Minibinder design against a Leucobacter G39P domain protein

The target was the replicative helicase inhibitor G39P N-terminal domain-containing protein from Leucobacter.

Target sequence: MKKSEVAKLLAIVSAFDHRRVAAEHVEAWAAVIGHLPFGDAEEAVRRHLQTSHEWLMPVHVVEGVAALRRERAWEPPVLTPEERQLCAAAGVPAEEFVERRDEPGWVDHLRGKWLGIEQ

Starting binder sequence: SSERQERIIRELLEIAMDFMDDGNPGAIEKAAKIIEEVPGVTRKEAIKLLLEVFDKLEKRAEEKGDDDYDDDAFVEFFVEMLSLIQEFYDN

Folding the sequences together gives this model.
Amino acid sequence: MKKSEVAKLLAIVSAFDHRRVAAEHVEAWAAVIGHLPFGDAEEAVRRHLQTSHEWLMPVHVVEGVAALRRERAWEPPVLTPEERQLCAAAGVPAEEFVERRDEPGWVDHLRGKWLGIEQ
Amino acid sequence: SSERQERIIRELLEIAMDFMDDGNPGAIEKAAKIIEEVPGVTRKEAIKLLLEVFDKLEKRAEEKGDDDYDDDAFVEFFVEMLSLIQEFYDN
Repeated sequence: MKKSEVAKLLAIVSAFDHRRVAAEHVEAWAAVIGHLPFGDAEEAVRRHLQTSHEWLMPVHVVEGVAALRRERAWEPPVLTPEERQLCAAAGVPAEEFVERRDEPGWVDHLRGKWLGIEQ
Repeated sequence: SSERQERIIRELLEIAMDFMDDGNPGAIEKAAKIIEEVPGVTRKEAIKLLLEVFDKLEKRAEEKGDDDYDDDAFVEFFVEMLSLIQEFYDN
């Protein structure tokens, strides 16, 4: 991110905790967080201010961005093409299918409804 | 109001652009005073106005494809404005 974006983050923080922000703070924070994307850093700052009483330090932004990246690395369950067609035909959300596909007989029941075999 | 806020943002944008062009040392104090003289504006609201001005400056630079846009000048204007706002509201 740009130094101006670091300054924007510090202004946001100052609006919450009334800390003083000067040029030397922008330089010091840029050295620690400047390599991070601004959108991720902004979200990390927002989350910290909403969930923590700790004085926000540059390390909290680094850790918060790492947490966001771990969350994004989690993917929603992948459905096979057949499973997608079955969900669409039965009117079942993909999330419900993933939760219930291991229940004995539940998927077979859905197949029956889609094919008109089961009531 | 939204109309008052839009007028303030336009005035601040003009002053900011003049600073970027000329480096006029009085421009930052003039801009900070515009915010400080608005009745009923809190410290948090003043910082939000500054952030909106900065976002509009960035958008204007991107739309023009201005590769000469100096991030150090943005930082200087923004940090000095923030310093003056903090001095006013924290005293």

All structures and outcomes here were computed, and none was checked by experiment.

The first candidate carried D71H and E87I. With these applied to the binder, predicted binding went down. D71, on binder helix 4, had hydrogen-bonded to the backbone of target K3 and S4 and to the S4 side chain. H71 kept only the bond to the S4 backbone, while I87 lost the faint contact of E87 with target R20. Aspartate suits the exposed backbone NH groups at the start of a target helix, which may explain the loss, though neither mutation was tested alone.

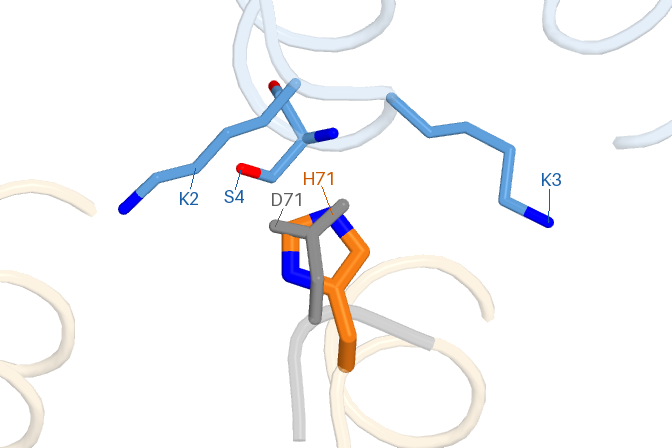
D71H beside target K2, K3 and S4, with the old side chain in gray, the new one in orange and target residues in blue. Only one of the repeated predictions is pictured each time, with dashes for its possible hydrogen bonds; the text counts only contacts that most of the models share.

Binding-wise, the R43V variant was predicted to be impaired. R43, on binder helix 3, had hydrogen-bonded to the backbone and side chain of target S14 and rested against H18. Valine, short and nonpolar, made no lasting contact, and binder Q86 also lost its bond to the backbone of target V21. Position 43 appeared to need reach and a hydrogen-bonding group.

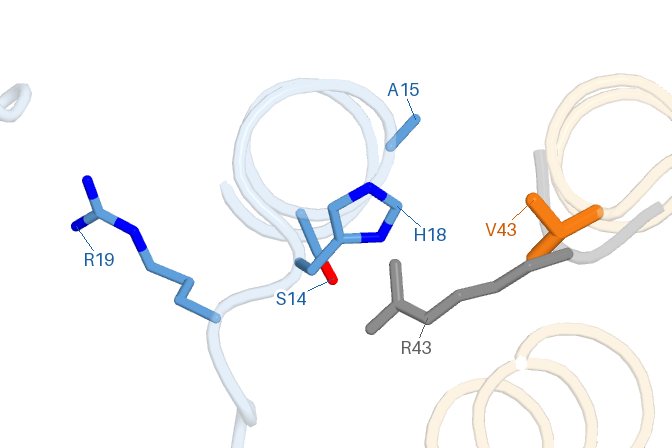
R43V with target S14, A15, H18 and R19.

The predicted outcome of R43Y with E87Q was a complex about as stable as that of the starting design, which was retained. Y43 still hydrogen-bonded to target S14 and lay against A15 and H18, while Q87 made no lasting contact. Tyrosine's length and hydroxyl probably let it do much of the arginine's work.

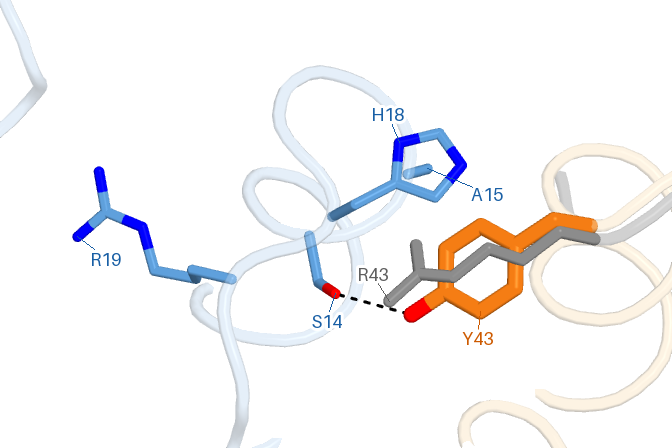
R43Y with target S14, A15, H18 and R19.

When L51Q and V75P were applied, predicted binding fell sharply. Binder L51 had lain against target K8, and V75 against K3 and S4. The variant could not be placed reliably on the target, so its contacts were unknown. Proline may have disrupted helix 4, or glutamine may have weakened the nonpolar face of helix 3.

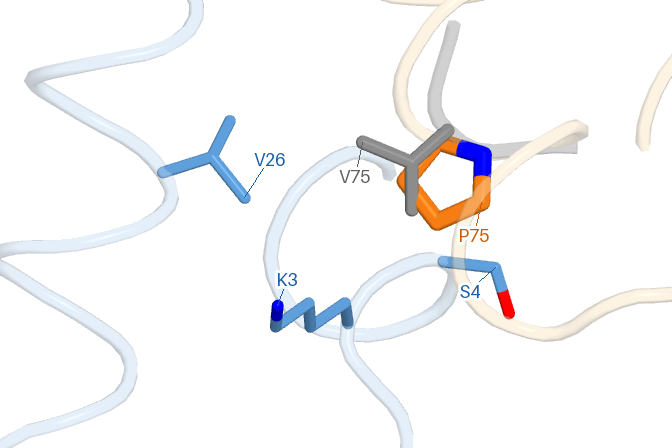
V75P with target K3, S4 and V26.

The variant with F78V and L82W, both on helix 4, was greatly impaired in predicted binding. F78 had covered target A7, K8 and A11, but V78 reached only A7. W82 kept the leucine's contacts with target A11 and V21 and added a hydrogen bond to S14, yet binder I47 and L51 lost their hold on A11 and K8, respectively. Shrinking one side chain while enlarging its neighbor probably spoiled the fit.

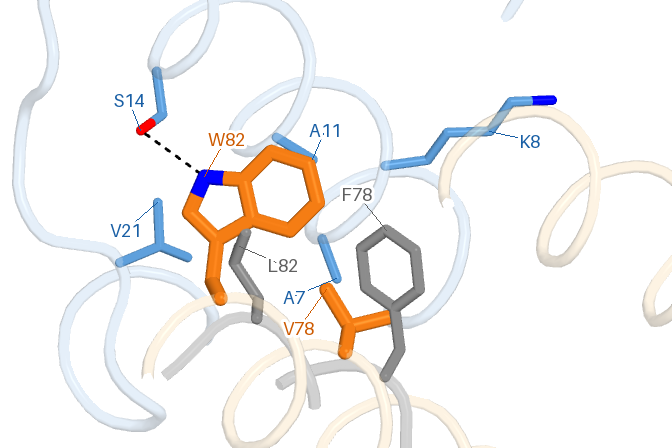
L82W and F78V with target A7, K8, A11, S14 and V21.

Together, R43I and D71S were predicted to destabilize the complex. I43 only grazed target H18, and S71 had no lasting contact, so the hydrogen bonds these positions had made to target S14, K3 and S4 disappeared. Either loss could have been responsible.

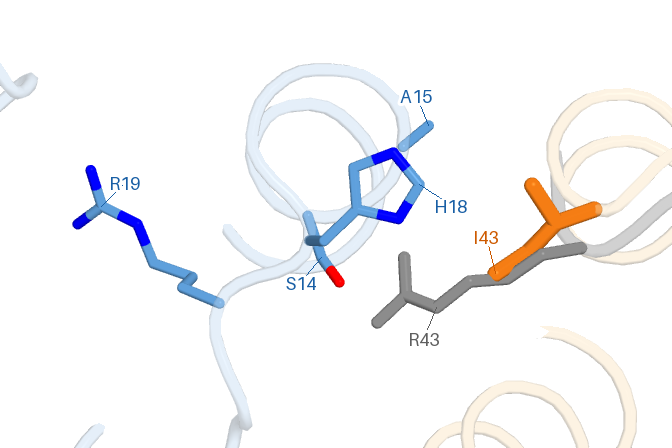
R43I with target S14, A15, H18 and R19.

With K48F and E87D applied, predicted binding went up, and this candidate became the best design so far. K48, on helix 3, had made no stable contact, whereas F48 settled against target A15 and F16, and nearby binder K44 also met F16. On helix 4, D87 formed a salt bridge with target R20, which E87 had only brushed. Covering a nonpolar patch and pairing a charge could both have helped.

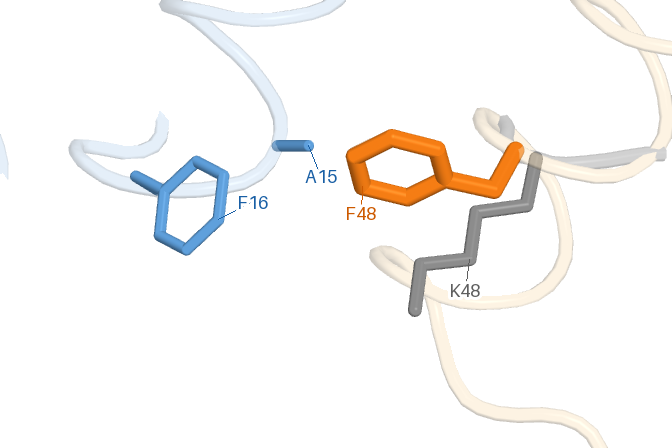
K48F with target A15 and F16.

In predicted binding, the variant with F54L and F78L was improved, and both mutations were carried forward. F54, on helix 3, no longer had a stable target contact by this stage, and neither did L54. L78 kept target A7 and K8 but gave up A11, which binder L51 now reached, and binder F74 gained K8. The smaller leucines may have let the helices settle more closely while retaining more reach than valine had offered at 78.

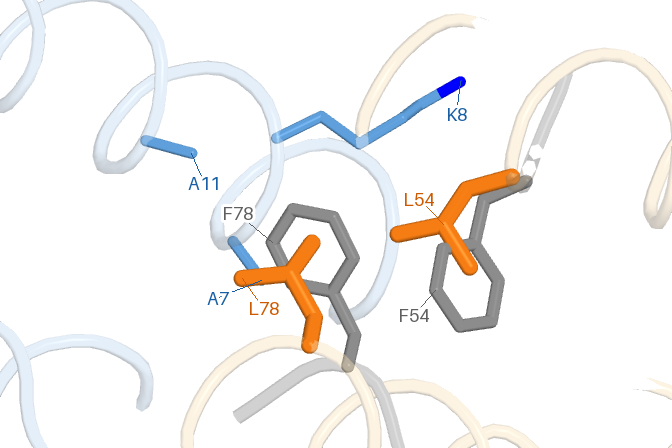
F78L and F54L with target A7, K8 and A11.

The computed outcome of F48L with D71N was a less stable complex than the best design so far. F48 had been lying against target I12, A15 and F16, and D71 against S4. Neither replacement held a contact. Leucine was perhaps too small to reach that patch, and asparagine lacked the charge that suits a helix start, but the two effects could not be separated.

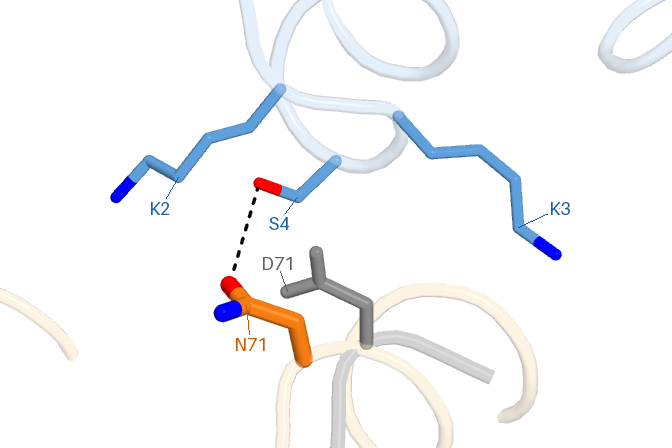
D71N with target K2, K3 and S4.

When Q86S was applied alone, predicted binding rose, making this the best design so far. Q86, on helix 4, had hydrogen-bonded to target S14 and the R19 backbone and touched R20. Serine kept only the R20 contact, while binder I47 gained S14. The lost bonds did not explain the gain, though a smaller residue may have fitted more easily beside the target loop.

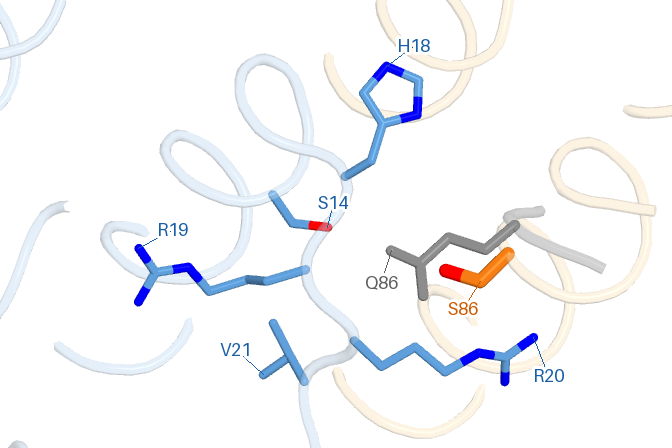
Q86S with target S14, H18, R19, R20 and V21.

Binding-wise, the candidate with G26E and E62I was essentially unchanged in the prediction and was not kept. These positions, on binder helices 2 and 3, had no lasting target contact before or after.

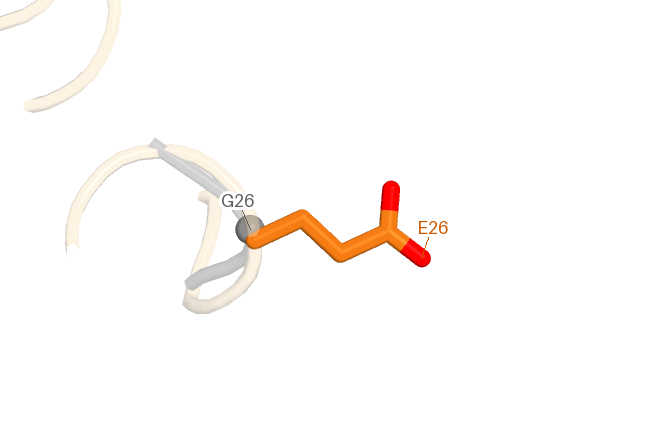
G26E, with no target residue close enough to be drawn.

E58I with L84H was predicted to leave the complex about as stable as before, and the pair was dropped. I58, on helix 3, lost the salt bridge that E58 had made with target K8, while position 84 on helix 4 stayed out of contact. That bridge seemed dispensable, perhaps because exposed charges are already well solvated.

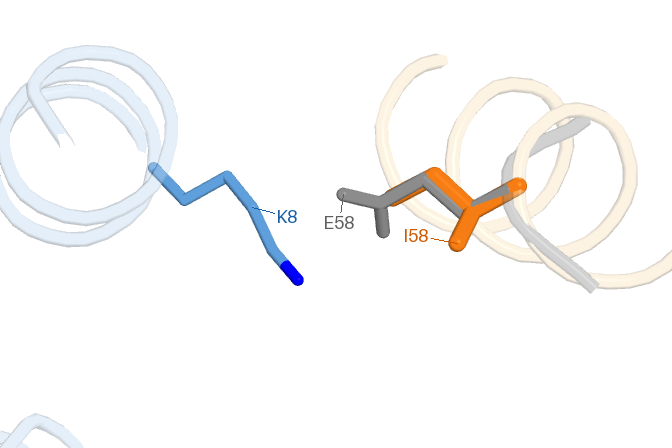
E58I with target K8.

With D22K and F74L applied, predicted binding stayed flat, and the best design so far stood. Position 22, on helix 1, did not engage the target in either form. On helix 4, F74 had touched target S4 and K8, and L74 kept only S4. Binder L54 picked up K8 and D68 formed a salt bridge with target K2, possibly compensating.

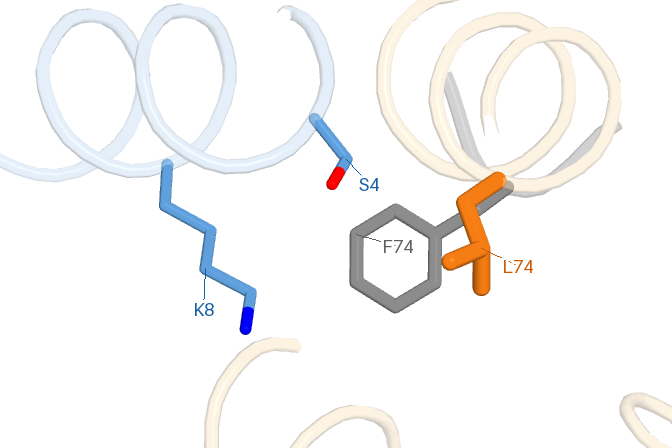
F74L with target S4 and K8.

The variant with L51F and E58D was severely impaired in modelled binding. F51 touched target K8 and I12 where leucine had touched K8 and A11, and binder D71 lost its packing and backbone bond with S4. Since D58 preserved the salt bridge to target K8, the likelier cause was the larger ring at 51 shifting the interface, though this was not isolated.

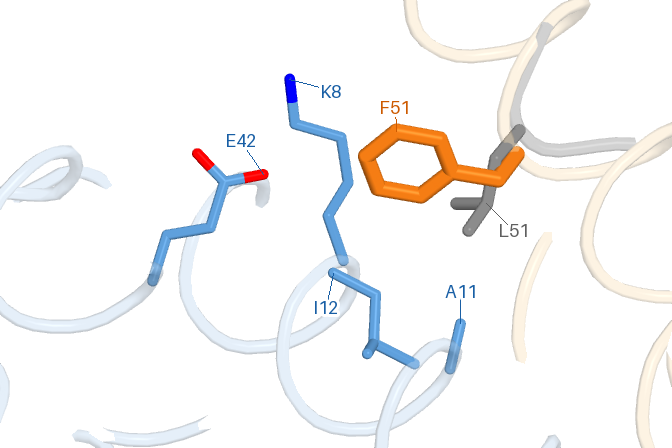
L51F with target K8, A11, I12 and E42.

The predicted outcome of D66M was no real change in the complex, and it was not adopted. This binder loop position had no stable target contact as either residue. A new hydrogen bond from the backbone of binder S86 to target R20 brought no evident benefit.

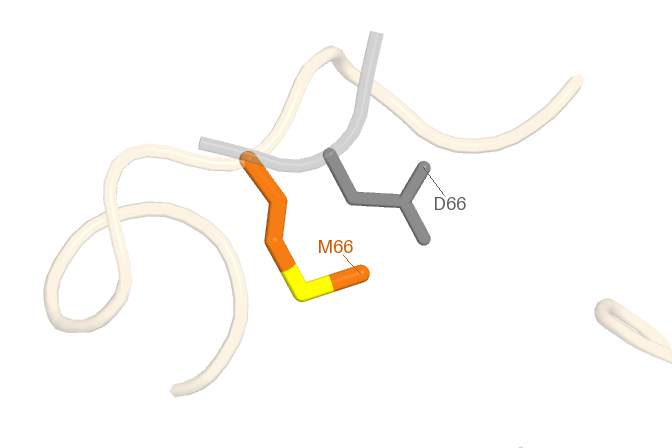
D66M, with no target residue close enough to be drawn.

When F74L was applied by itself, predicted binding again stayed level, and F74 was retained. L74 touched target S4 but not K8, suggesting that the ring's contact with K8 contributed little.

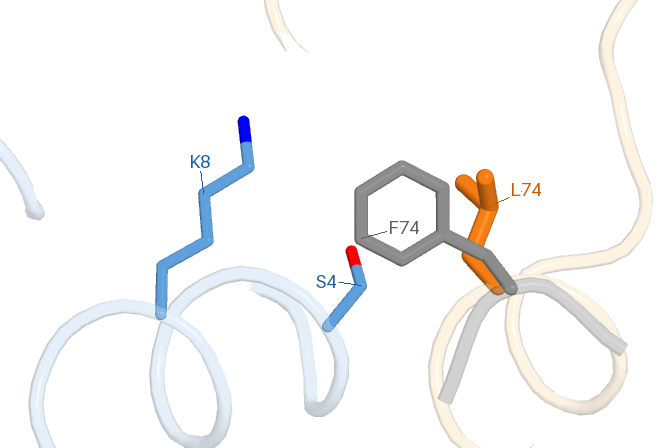
F74L with target S4 and K8.

The best design overall was the Q86S candidate, which carried K48F, F54L, F78L, Q86S and E87D. It was predicted to bind far better than the starting design, with a confidently modelled interface.

Final binder sequence: SSERQERIIRELLEIAMDFMDDGNPGAIEKAAKIIEEVPGVTRKEAIFLLLEVLDKLEKRAEEKGDDDYDDDAFVEFLVEMLSLISDFYDN

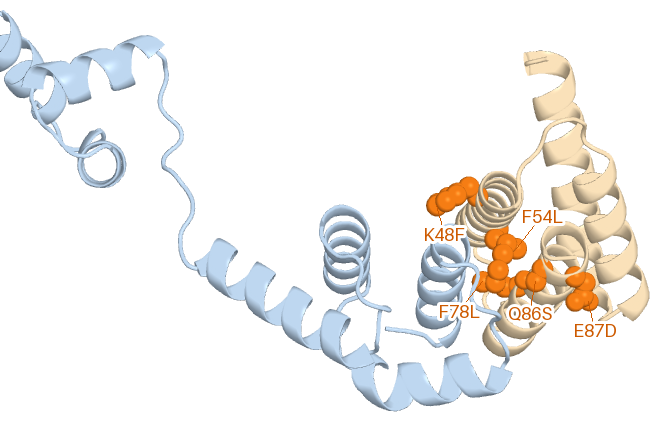
The whole final complex, with the target in pale blue, the binder in pale orange and side chains that differ from the start as orange spheres.

The predictions favored a nonpolar face on binder helices 3 and 4, with I47, L51, V75, L78 and L82 lying along the target helix from K3 to A15. Moderate size suited this alanine-rich surface, and leucines at 54 and 78 helped as a pair. Around that face, they favored a long hydrogen-bonding residue at 43 for target S14 and H18, and a small serine at 86 beside R20. Phenylalanine at 48 for target A15 and F16 and aspartate at 87 for R20 were favored together. Aspartate also appeared preferable at 71, facing target K3 and S4, although it was only ever replaced alongside another mutation.

The predictions argued against short nonpolar residues at 43. With the caveat that these came from paired mutations, they also argued against glutamine or phenylalanine at 51, proline at 75, valine at 78 with tryptophan at 82, and leucine at 48. The salt bridge from 58, the ring at 74 and the substitutions tried away from the interface made little predicted difference.